# Side-chain changes in a minibinder for a sulfite reductase domain

The starting design is a 92-residue minibinder that lays its first helix against strands of its target, the FAD-binding domain of the sulfite reductase [NADPH] flavoprotein alpha-component from Blochmanniella floridana. The binder's strands and loops make further contacts around that helix.

Target sequence: EFPLIAYLLNRQKITSCNSLKDVHHLEFDISGSGLCYQPGDALGIWYENDYNLVYELLELLNLTGRESVQIKNQSMCLDEALVKYCDLTQNTPVVVKSIATISQDKILLNLLQNQNQLNSFCSTTPIVEMFYQISMTKQLSSQELIQILRPMRPRFYSIASAQSEVGEEIHITVSVVRYTINGRIRSGGASSYLVDRVQDHDEIRIFVESNDNFRLP

Starting design: GELTIIIYKDKDGNFSWKLEKTNSSLSDETLIYILREIENQIRNSDDDDWYSSSDDDDEDDKYITFKIGDYSFIMYRKRDSNGDIYYEVTQR

Predicted complex (target, then binder):
Amino acid sequence: EFPLIAYLLNRQKITSCNSLKDVHHLEFDISGSGLCYQPGDALGIWYENDYNLVYELLELLNLTGRESVQIKNQSMCLDEALVKYCDLTQNTPVVVKSIATISQDKILLNLLQNQNQLNSFCSTTPIVEMFYQISMTKQLSSQELIQILRPMRPRFYSIASAQSEVGEEIHITVSVVRYTINGRIRSGGASSYLVDRVQDHDEIRIFVESNDNFRLP
Amino acid sequence: GELTIIIYKDKDGNFSWKLEKTNSSLSDETLIYILREIENQIRNSDDDDWYSSSDDDDEDDKYITFKIGDYSFIMYRKRDSNGDIYYEVTQR
Repeated sequence: EFPLIAYLLNRQKITSCNSLKDVHHLEFDISGSGLCYQPGDALGIWYENDYNLVYELLELLNLTGRESVQIKNQSMCLDEALVKYCDLTQNTPVVVKSIATISQDKILLNLLQNQNQLNSFCSTTPIVEMFYQISMTKQLSSQELIQILRPMRPRFYSIASAQSEVGEEIHITVSVVRYTINGRIRSGGASSYLVDRVQDHDEIRIFVESNDNFRLP
Repeated sequence: GELTIIIYKDKDGNFSWKLEKTNSSLSDETLIYILREIENQIRNSDDDDWYSSSDDDDEDDKYITFKIGDYSFIMYRKRDSNGDIYYEVTQR
């Protein structure tokens, strides 16, 4: 699907209500895009991974980021592929099974024998933290890494504005997940992109998914 | 008090929901925010995100867990008697 371009106008941390934390209001300029939306629709956003996370992972895997890889018949450097086209944060049973098979790591292999333990590991251990914990008996190649990681997917946020009231703007509320694991601070990929890394005048790739059912009190 | 929500996504991609159990400590504003965030959890998931709860994999009890603020949830993906997919969300 072909995304549209919007630009960040304003970002403001808002006071938490009812135990909601680290919530931000974002306003985007959609002038000239032709985009139409209604309150209740969702805004889909394509994001970029944090370069620091990408290079942390590359260092763990003894990869440079300059390796050539293939993404859908396009050749590019590994670091660009990881920044733009891969899900680098969410661990899944499929990723764990793939890495267990290649690495032959005993911890991961044991997880495969107990579904509840596998589920708990995936929900608590992001991909980069998994690589800190395991021993690789075989060097993971750049193309194997790309094939194991899930393709990036857009992240959806509820639209908080009405176009009839704000004009060629679209407003969303973003809750940023931040947590500490093994002494390291981690955050959500898309939410930290929107809150921490996007700057004024940066292009944001977006689209709208309609939702005809309105919220009712 | 536990919050339990049933959510359907129809063939056109529209969500509808009903509350089976309520948490009276939640304001209407907070409840609506939670419902919208749950819809986004469904939009943001694909088949690889859902956990099997048993080893035999022939159950219809695949689930995910997530947080919205301080609230923790478990969401099951289920099929009704017509074969339509729905979601049962319970506050943990």

The helix meets target Phe156, Tyr157 and Ser158, while the acidic loop that follows pairs with target Arg150 and Arg153. All structures and changes in binding described here are predicted, not measured.

Each variant is compared with its parent, the best design up to that point. Changed residues always belong to the binder.

## Ile68Met

Ile68, on the binder's third strand, only grazes target Leu20. What happens with methionine there?

Prediction: Computed binding goes up, and Met68 is carried forward. It packs against target Leu20, Val23 and Ser175, probably because a longer, unbranched chain can reach this largely nonpolar patch. The pose also shifts, bringing binder Phe15 onto target Phe214 and binder Trp17 onto target Pro217, so the gain may not be purely local.

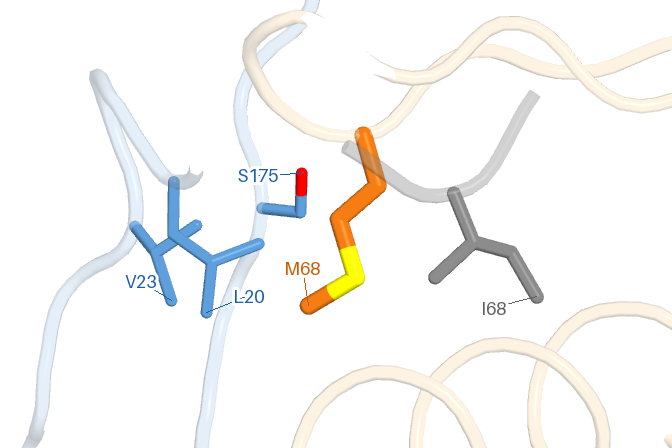
Ile68Met near target Leu20, Val23 and Ser175, with the old side chain in gray, the new one in orange and target residues in blue. In every panel, a dashed line is a polar contact in that particular model; the discussion ignores those that don't recur across predictions.

## Asn40Tyr

In the binder's helix, Asn40 rests on target Tyr157 and hydrogen-bonds to the backbone of Ser158. How does tyrosine compare?

Prediction: The modelled interaction gets stronger, and Tyr40 joins the parent. Its ring lies against target Arg155, Phe156 and Tyr157, while binder Arg43 picks up a hydrogen bond to target Ser158. Broad packing against aromatic and arginine side chains seems to outweigh asparagine's lost bond.

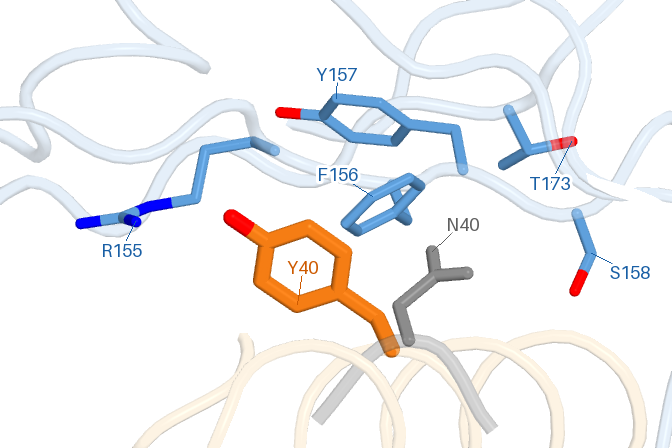
Asn40Tyr with target Arg155, Phe156, Tyr157 and Ser158.

## Asp55Asn

Asp55 sits in a binder loop and just brushes target Gln115. Does removing its charge matter?

Prediction: Computed binding holds steady, and the parent stays. Asparagine makes the same glancing contact, suggesting that this charge contributes little.

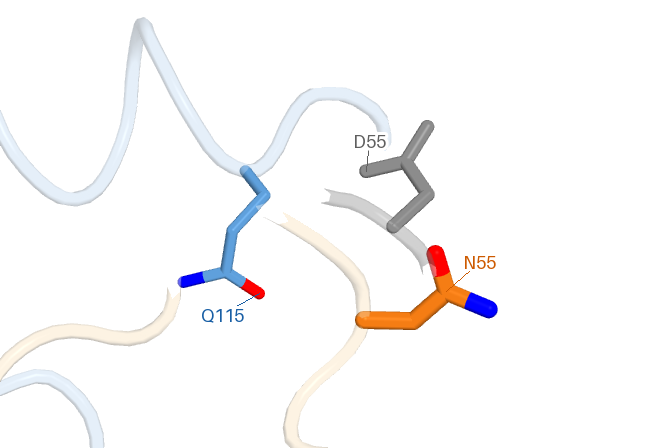
Asp55Asn beside target Gln115.

## Gly69Ile

Gly69, in a binder loop, forms a backbone-to-backbone hydrogen bond with target Leu20. What does a branched side chain do here?

Prediction: The variant is disfavored by the calculation. Ile69 packs on target Leu20 and Lys21, but the backbone bond goes, as do binder Glu29's contacts with target Ser16 and Cys17. Glycine probably allows a close approach that isoleucine obstructs.

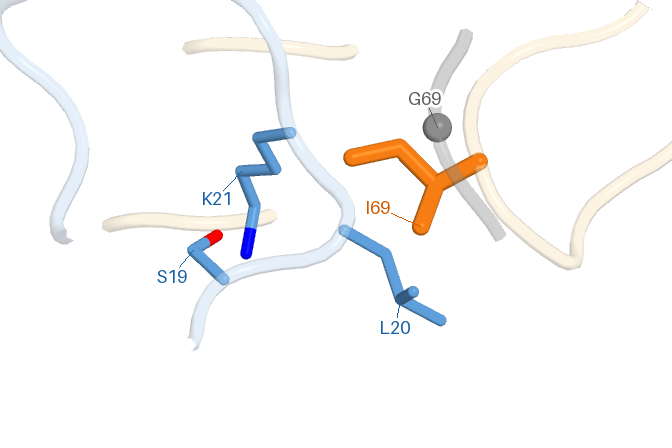
Gly69Ile with target Ser19, Leu20 and Lys21.

## Glu39Ala

From the helix, Glu39 hydrogen-bonds to target Ser158 and packs against Phe214 and Leu216. What if it is trimmed to alanine?

Prediction: The modelled interaction is essentially unchanged, so Glu39 stays. Alanine still touches both hydrophobic residues, and the glutamate's hydrogen bond appears dispensable.

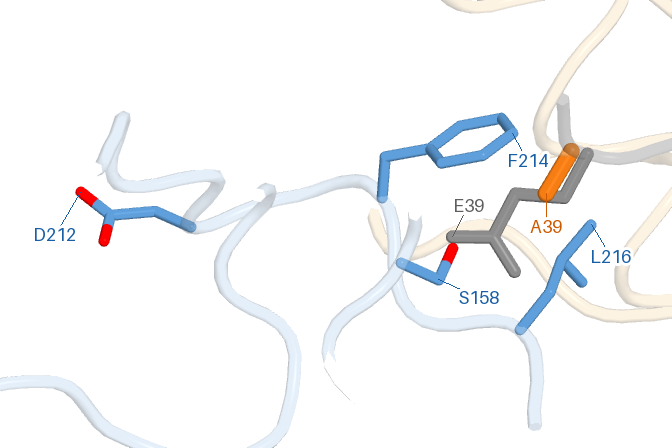
Glu39Ala with target Ser158, Phe214 and Leu216.

## Tyr63Arg

Tyr63, on the third strand, hydrogen-bonds to target Asn119. How does arginine fare in its place?

Prediction: Computed binding goes down. Arg63 finds no lasting partner, and binder Phe15 loses its backbone bond to target Asn213. The ring may help hold the binder in position in a way that a flexible, charged chain cannot.

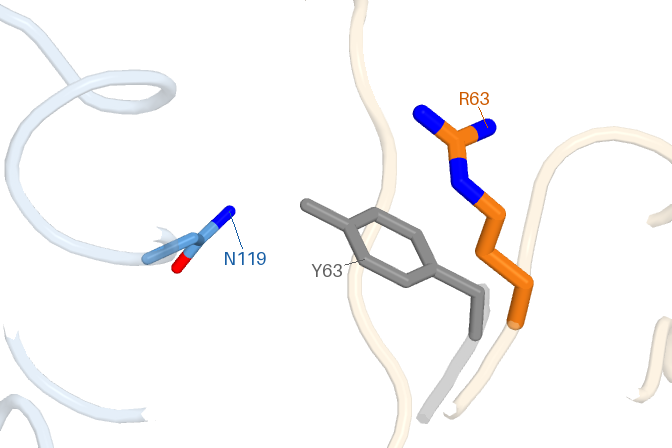
Tyr63Arg near target Asn119.

## Met68His

Met68 packs against target Leu20 in the parent. What follows from putting histidine on this strand?

Prediction: The modelled interaction gets weaker, and methionine is retained. His68 lies against target Lys21 instead, and hydrogen bonds to target Ser16 and Asn213 disappear elsewhere. Taken with the isoleucine result, this suggests that the site suits a side chain that is both nonpolar and flexible.

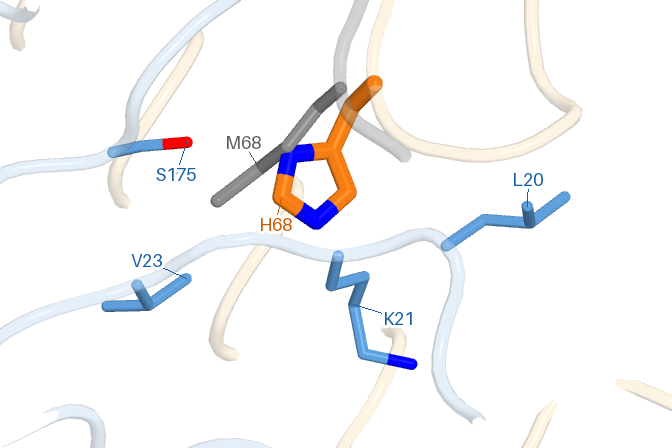
Met68His with target Leu20, Lys21, Val23 and Ser175.

## Ser52Tyr

Loop residue Ser52 hydrogen-bonds to target Asn119 through its own backbone. Does a large aromatic side chain make a difference?

Prediction: The calculation has no clear preference, and Ser52 remains. Tyrosine keeps the same bond and adds no contact, as fits an interaction that does not use the side chain.

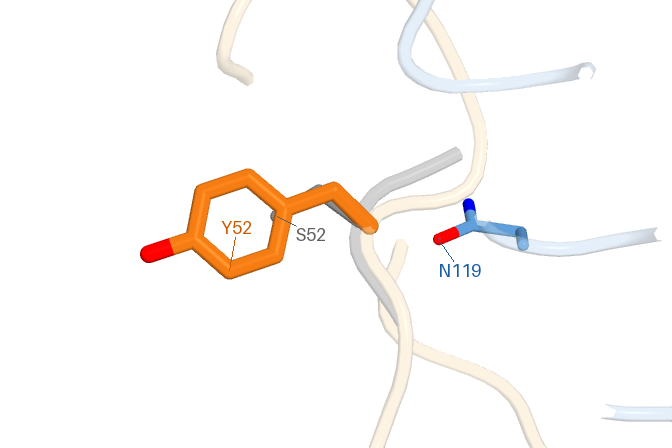
Ser52Tyr beside target Asn119.

## Asp49Gly

Asp49, in the acidic loop, forms salt bridges with target Arg150 and Arg153 and a hydrogen bond with Gln90. What is the effect of glycine?

Prediction: Computed binding falls. Gly49 merely skims target Gln90, and the salt bridges are gone. Losing a negative charge beside the arginines is the likely cause, though a looser loop may contribute.

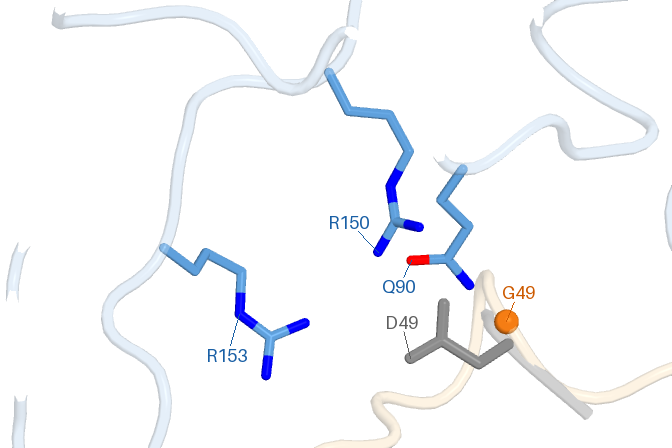
Asp49Gly with target Gln90, Arg150 and Arg153.

## Ser16Asp and Asn44Ile

Ser16, on the second strand, scarcely reaches target Leu216. Asn44, in the helix, packs on target Arg155 and Phe156 and hydrogen-bonds to the latter's backbone. What happens when they become aspartate and isoleucine together?

Prediction: The pair is strongly disfavored by the calculation, and no reliable pose emerges. Isoleucine's side chain cannot make asparagine's hydrogen bond, and aspartate brings charge near a hydrophobic residue. Either could be responsible, since neither change is tested alone.

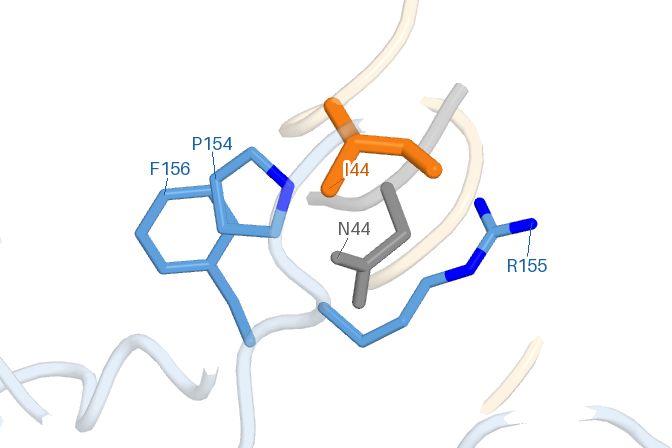
Asn44Ile with target Pro154, Arg155 and Phe156.

## Glu39Met and Ser45Thr

Helix residue Glu39 contacts target Ser158, Phe214 and Leu216, whereas loop residue Ser45 has no steady partner. How do methionine and threonine fare together?

Prediction: This variant is favored by the calculation, and both changes enter the parent. Met39 packs on target Phe214, Thr45 stays out of steady contact, and binder Arg36 now meets target Ala160. Methionine plausibly suits the aromatic neighbor, but alanine showed that simply removing the charge is not enough. Threonine could also act through the loop's shape, so the credit cannot be assigned.

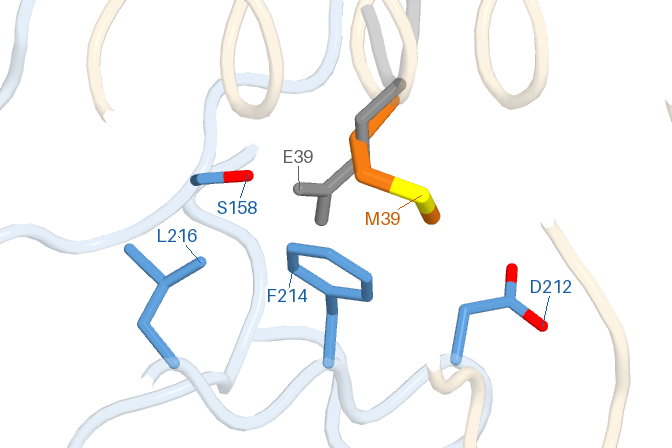
Glu39Met with target Ser158, Phe214 and Leu216.

## Glu37Pro

Glu37 lies within the helix and makes only faint contact with target Ser175. What does proline do at this position?

Prediction: Computed binding drops sharply, and the binder's placement becomes uncertain. Proline lacks the backbone NH that a helix needs, so it probably distorts the segment carrying much of the interface.

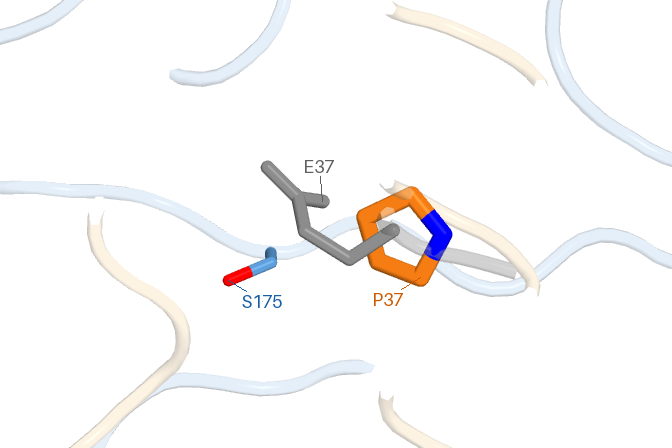
Glu37Pro near target Ser175, with the variant laid onto the parent's pose.

## Trp17Ile

On the second strand, Trp17 packs against target Phe214 and Pro217. How does a smaller hydrophobic residue compare?

Prediction: The modelled interaction weakens. Ile17 keeps no steady contact with the target, which suggests that this spot needs the reach and flat face of the indole ring.

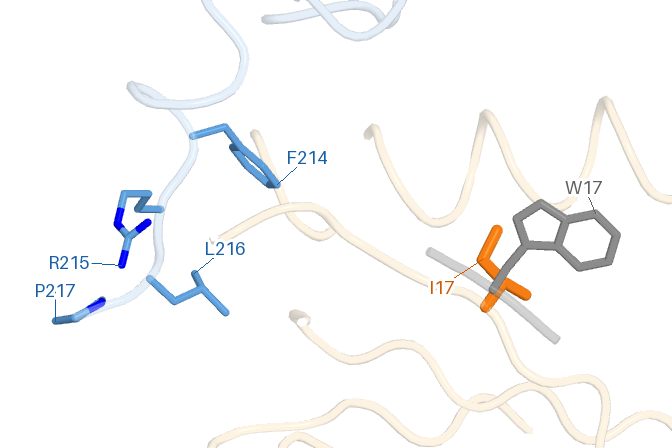
Trp17Ile with target Phe214, Leu216 and Pro217.

## Asp46Glu

In the acidic loop, Asp46 forms salt bridges with target Arg150 and Arg153 and also packs on Arg153. Does a longer acid alter things?

Prediction: Computed binding stays about level, and Asp46 is kept. Glutamate holds on to target Arg153 but not Arg150. The charge may matter more than the exact pairing.

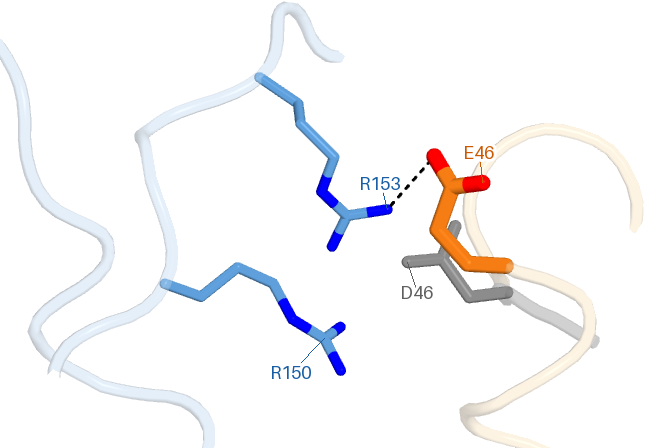
Asp46Glu with target Arg150 and Arg153.

## Asp70Glu

Loop residue Asp70 rests on target Ser19, shares a backbone hydrogen bond with it and forms a salt bridge with Lys21. What comes of lengthening it to glutamate?

Prediction: There is little change in the modelled interaction, so the parent stands. The contacts with target Ser19 survive while the salt bridge does not, implying that the bridge adds little.

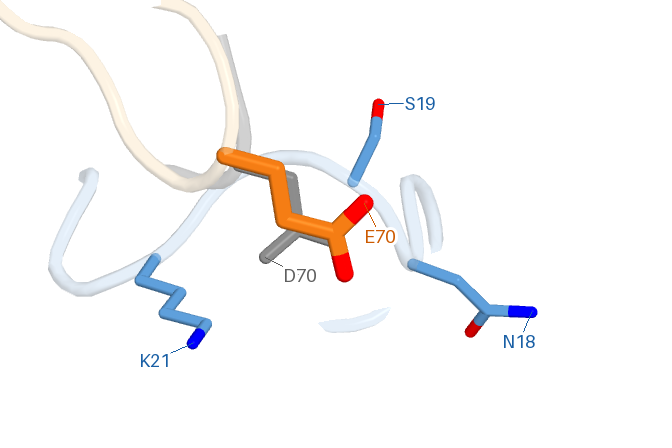
Asp70Glu with target Asn18, Ser19 and Lys21.

## Tyr51Trp and Lys67Gln

Tyr51, in a loop, packs on target Asn119 and Ser123, and Lys67, on the third strand, lightly touches target Val177. What do tryptophan and glutamine do together?

Prediction: The calculation rates the variant about equal to the parent, and neither change is adopted. Both new residues repeat the old contacts. These positions seem tolerant, although opposing effects could be cancelling.

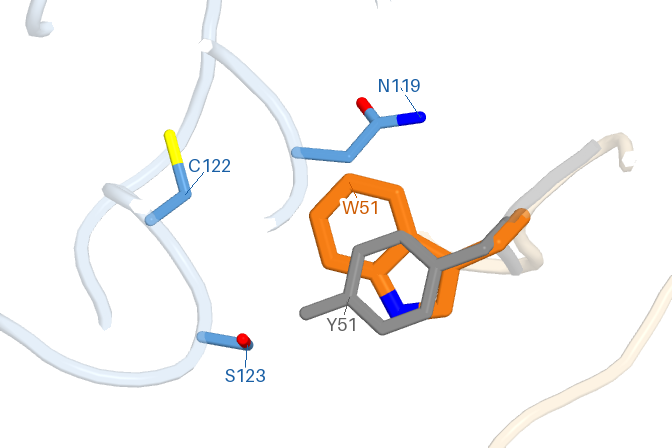
Tyr51Trp with target Asn119, Cys122 and Ser123.

## Arg43Leu

From the helix, Arg43 packs against target Ala42 and Phe156 and hydrogen-bonds to Ser158 and the backbone of Asp212. What happens with leucine?

Prediction: The modelled interaction gets much weaker. Leu43 touches only target Phe156, and binder Arg36 and Tyr40 lose some packing. A shorter, nonpolar side chain cannot supply arginine's hydrogen bonds, which probably explains much of the loss.

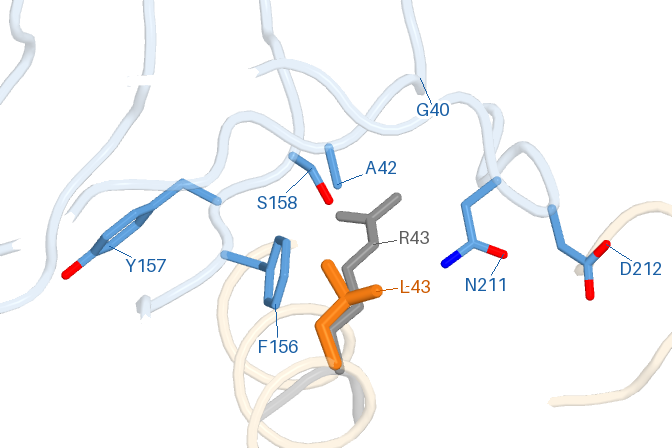
Arg43Leu with target Ala42, Phe156, Ser158 and Asp212.

## Arg43Lys

The parent's Arg43 combines packing on target Ala42 and Phe156 with hydrogen bonds to Ser158 and Asp212. How does lysine, with the same charge, perform?

Prediction: Computed binding goes down steeply, and arginine stays. Lys43 preserves that packing but makes neither hydrogen bond. Leucine lacks them too, which points to the guanidinium group's ability to bridge separate acceptors, beyond any effect of charge.

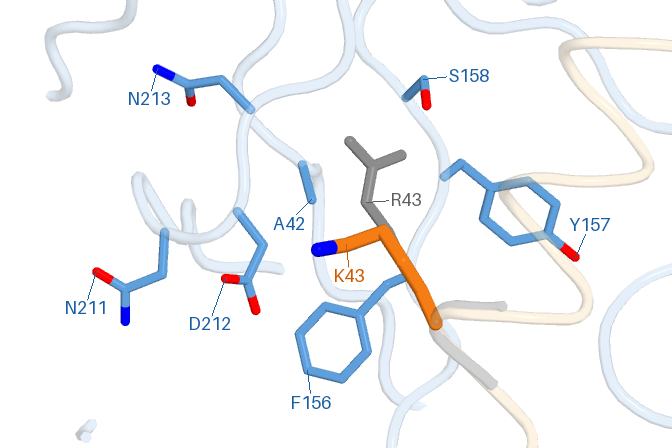
Arg43Lys with target Ala42, Phe156, Ser158 and Asp212.

## The final design

The best design overall carries Glu39Met, Asn40Tyr, Ser45Thr and Ile68Met. Its computed binding is far stronger than the starting design's, and its interface is predicted with confidence.

Final sequence: GELTIIIYKDKDGNFSWKLEKTNSSLSDETLIYILREIMYQIRNTDDDDWYSSSDDDDEDDKYITFKMGDYSFIMYRKRDSNGDIYYEVTQR

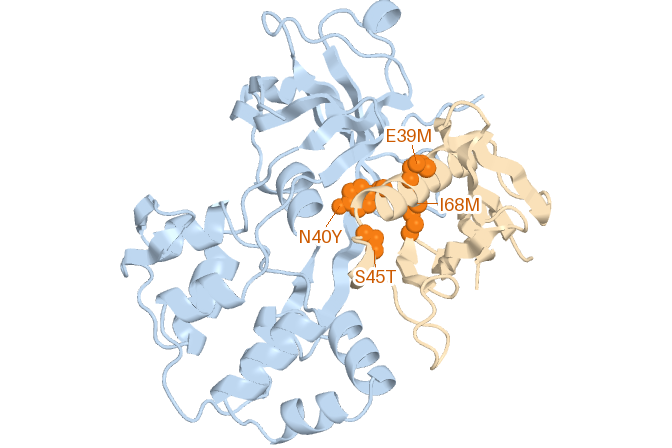
The whole final complex, with the target in pale blue, the binder in pale orange and side chains that differ from the start as orange spheres.

## What this target wants from a binder

The predictions favor an intact helix against the target strand running from Arg155 to Ser158. On that helix they favor arginine at binder position 43, bridging target Ser158 and the Asp212 backbone, and tyrosine at 40 for broad packing. Binder Asn44 bonds to the same strand, though its importance is not tested alone.

Around the helix, they favor flexible, nonpolar methionine at binder position 68 against target Leu20, a large aromatic at 17 against target Phe214 and Pro217, and tyrosine over arginine at 63. Met39 and Thr45 are supported only as a pair. Facing target Arg150 and Arg153, they favor keeping the binder's Asp49, with either acid accepted at 46.

The calculation is largely indifferent to the changes tried at binder positions 51, 52, 55, 67 and 70. It disfavors proline within the helix, branched bulk in place of Gly69, histidine at 68, the combination of Asp16 and Ile44, and replacing Arg43, even with lysine.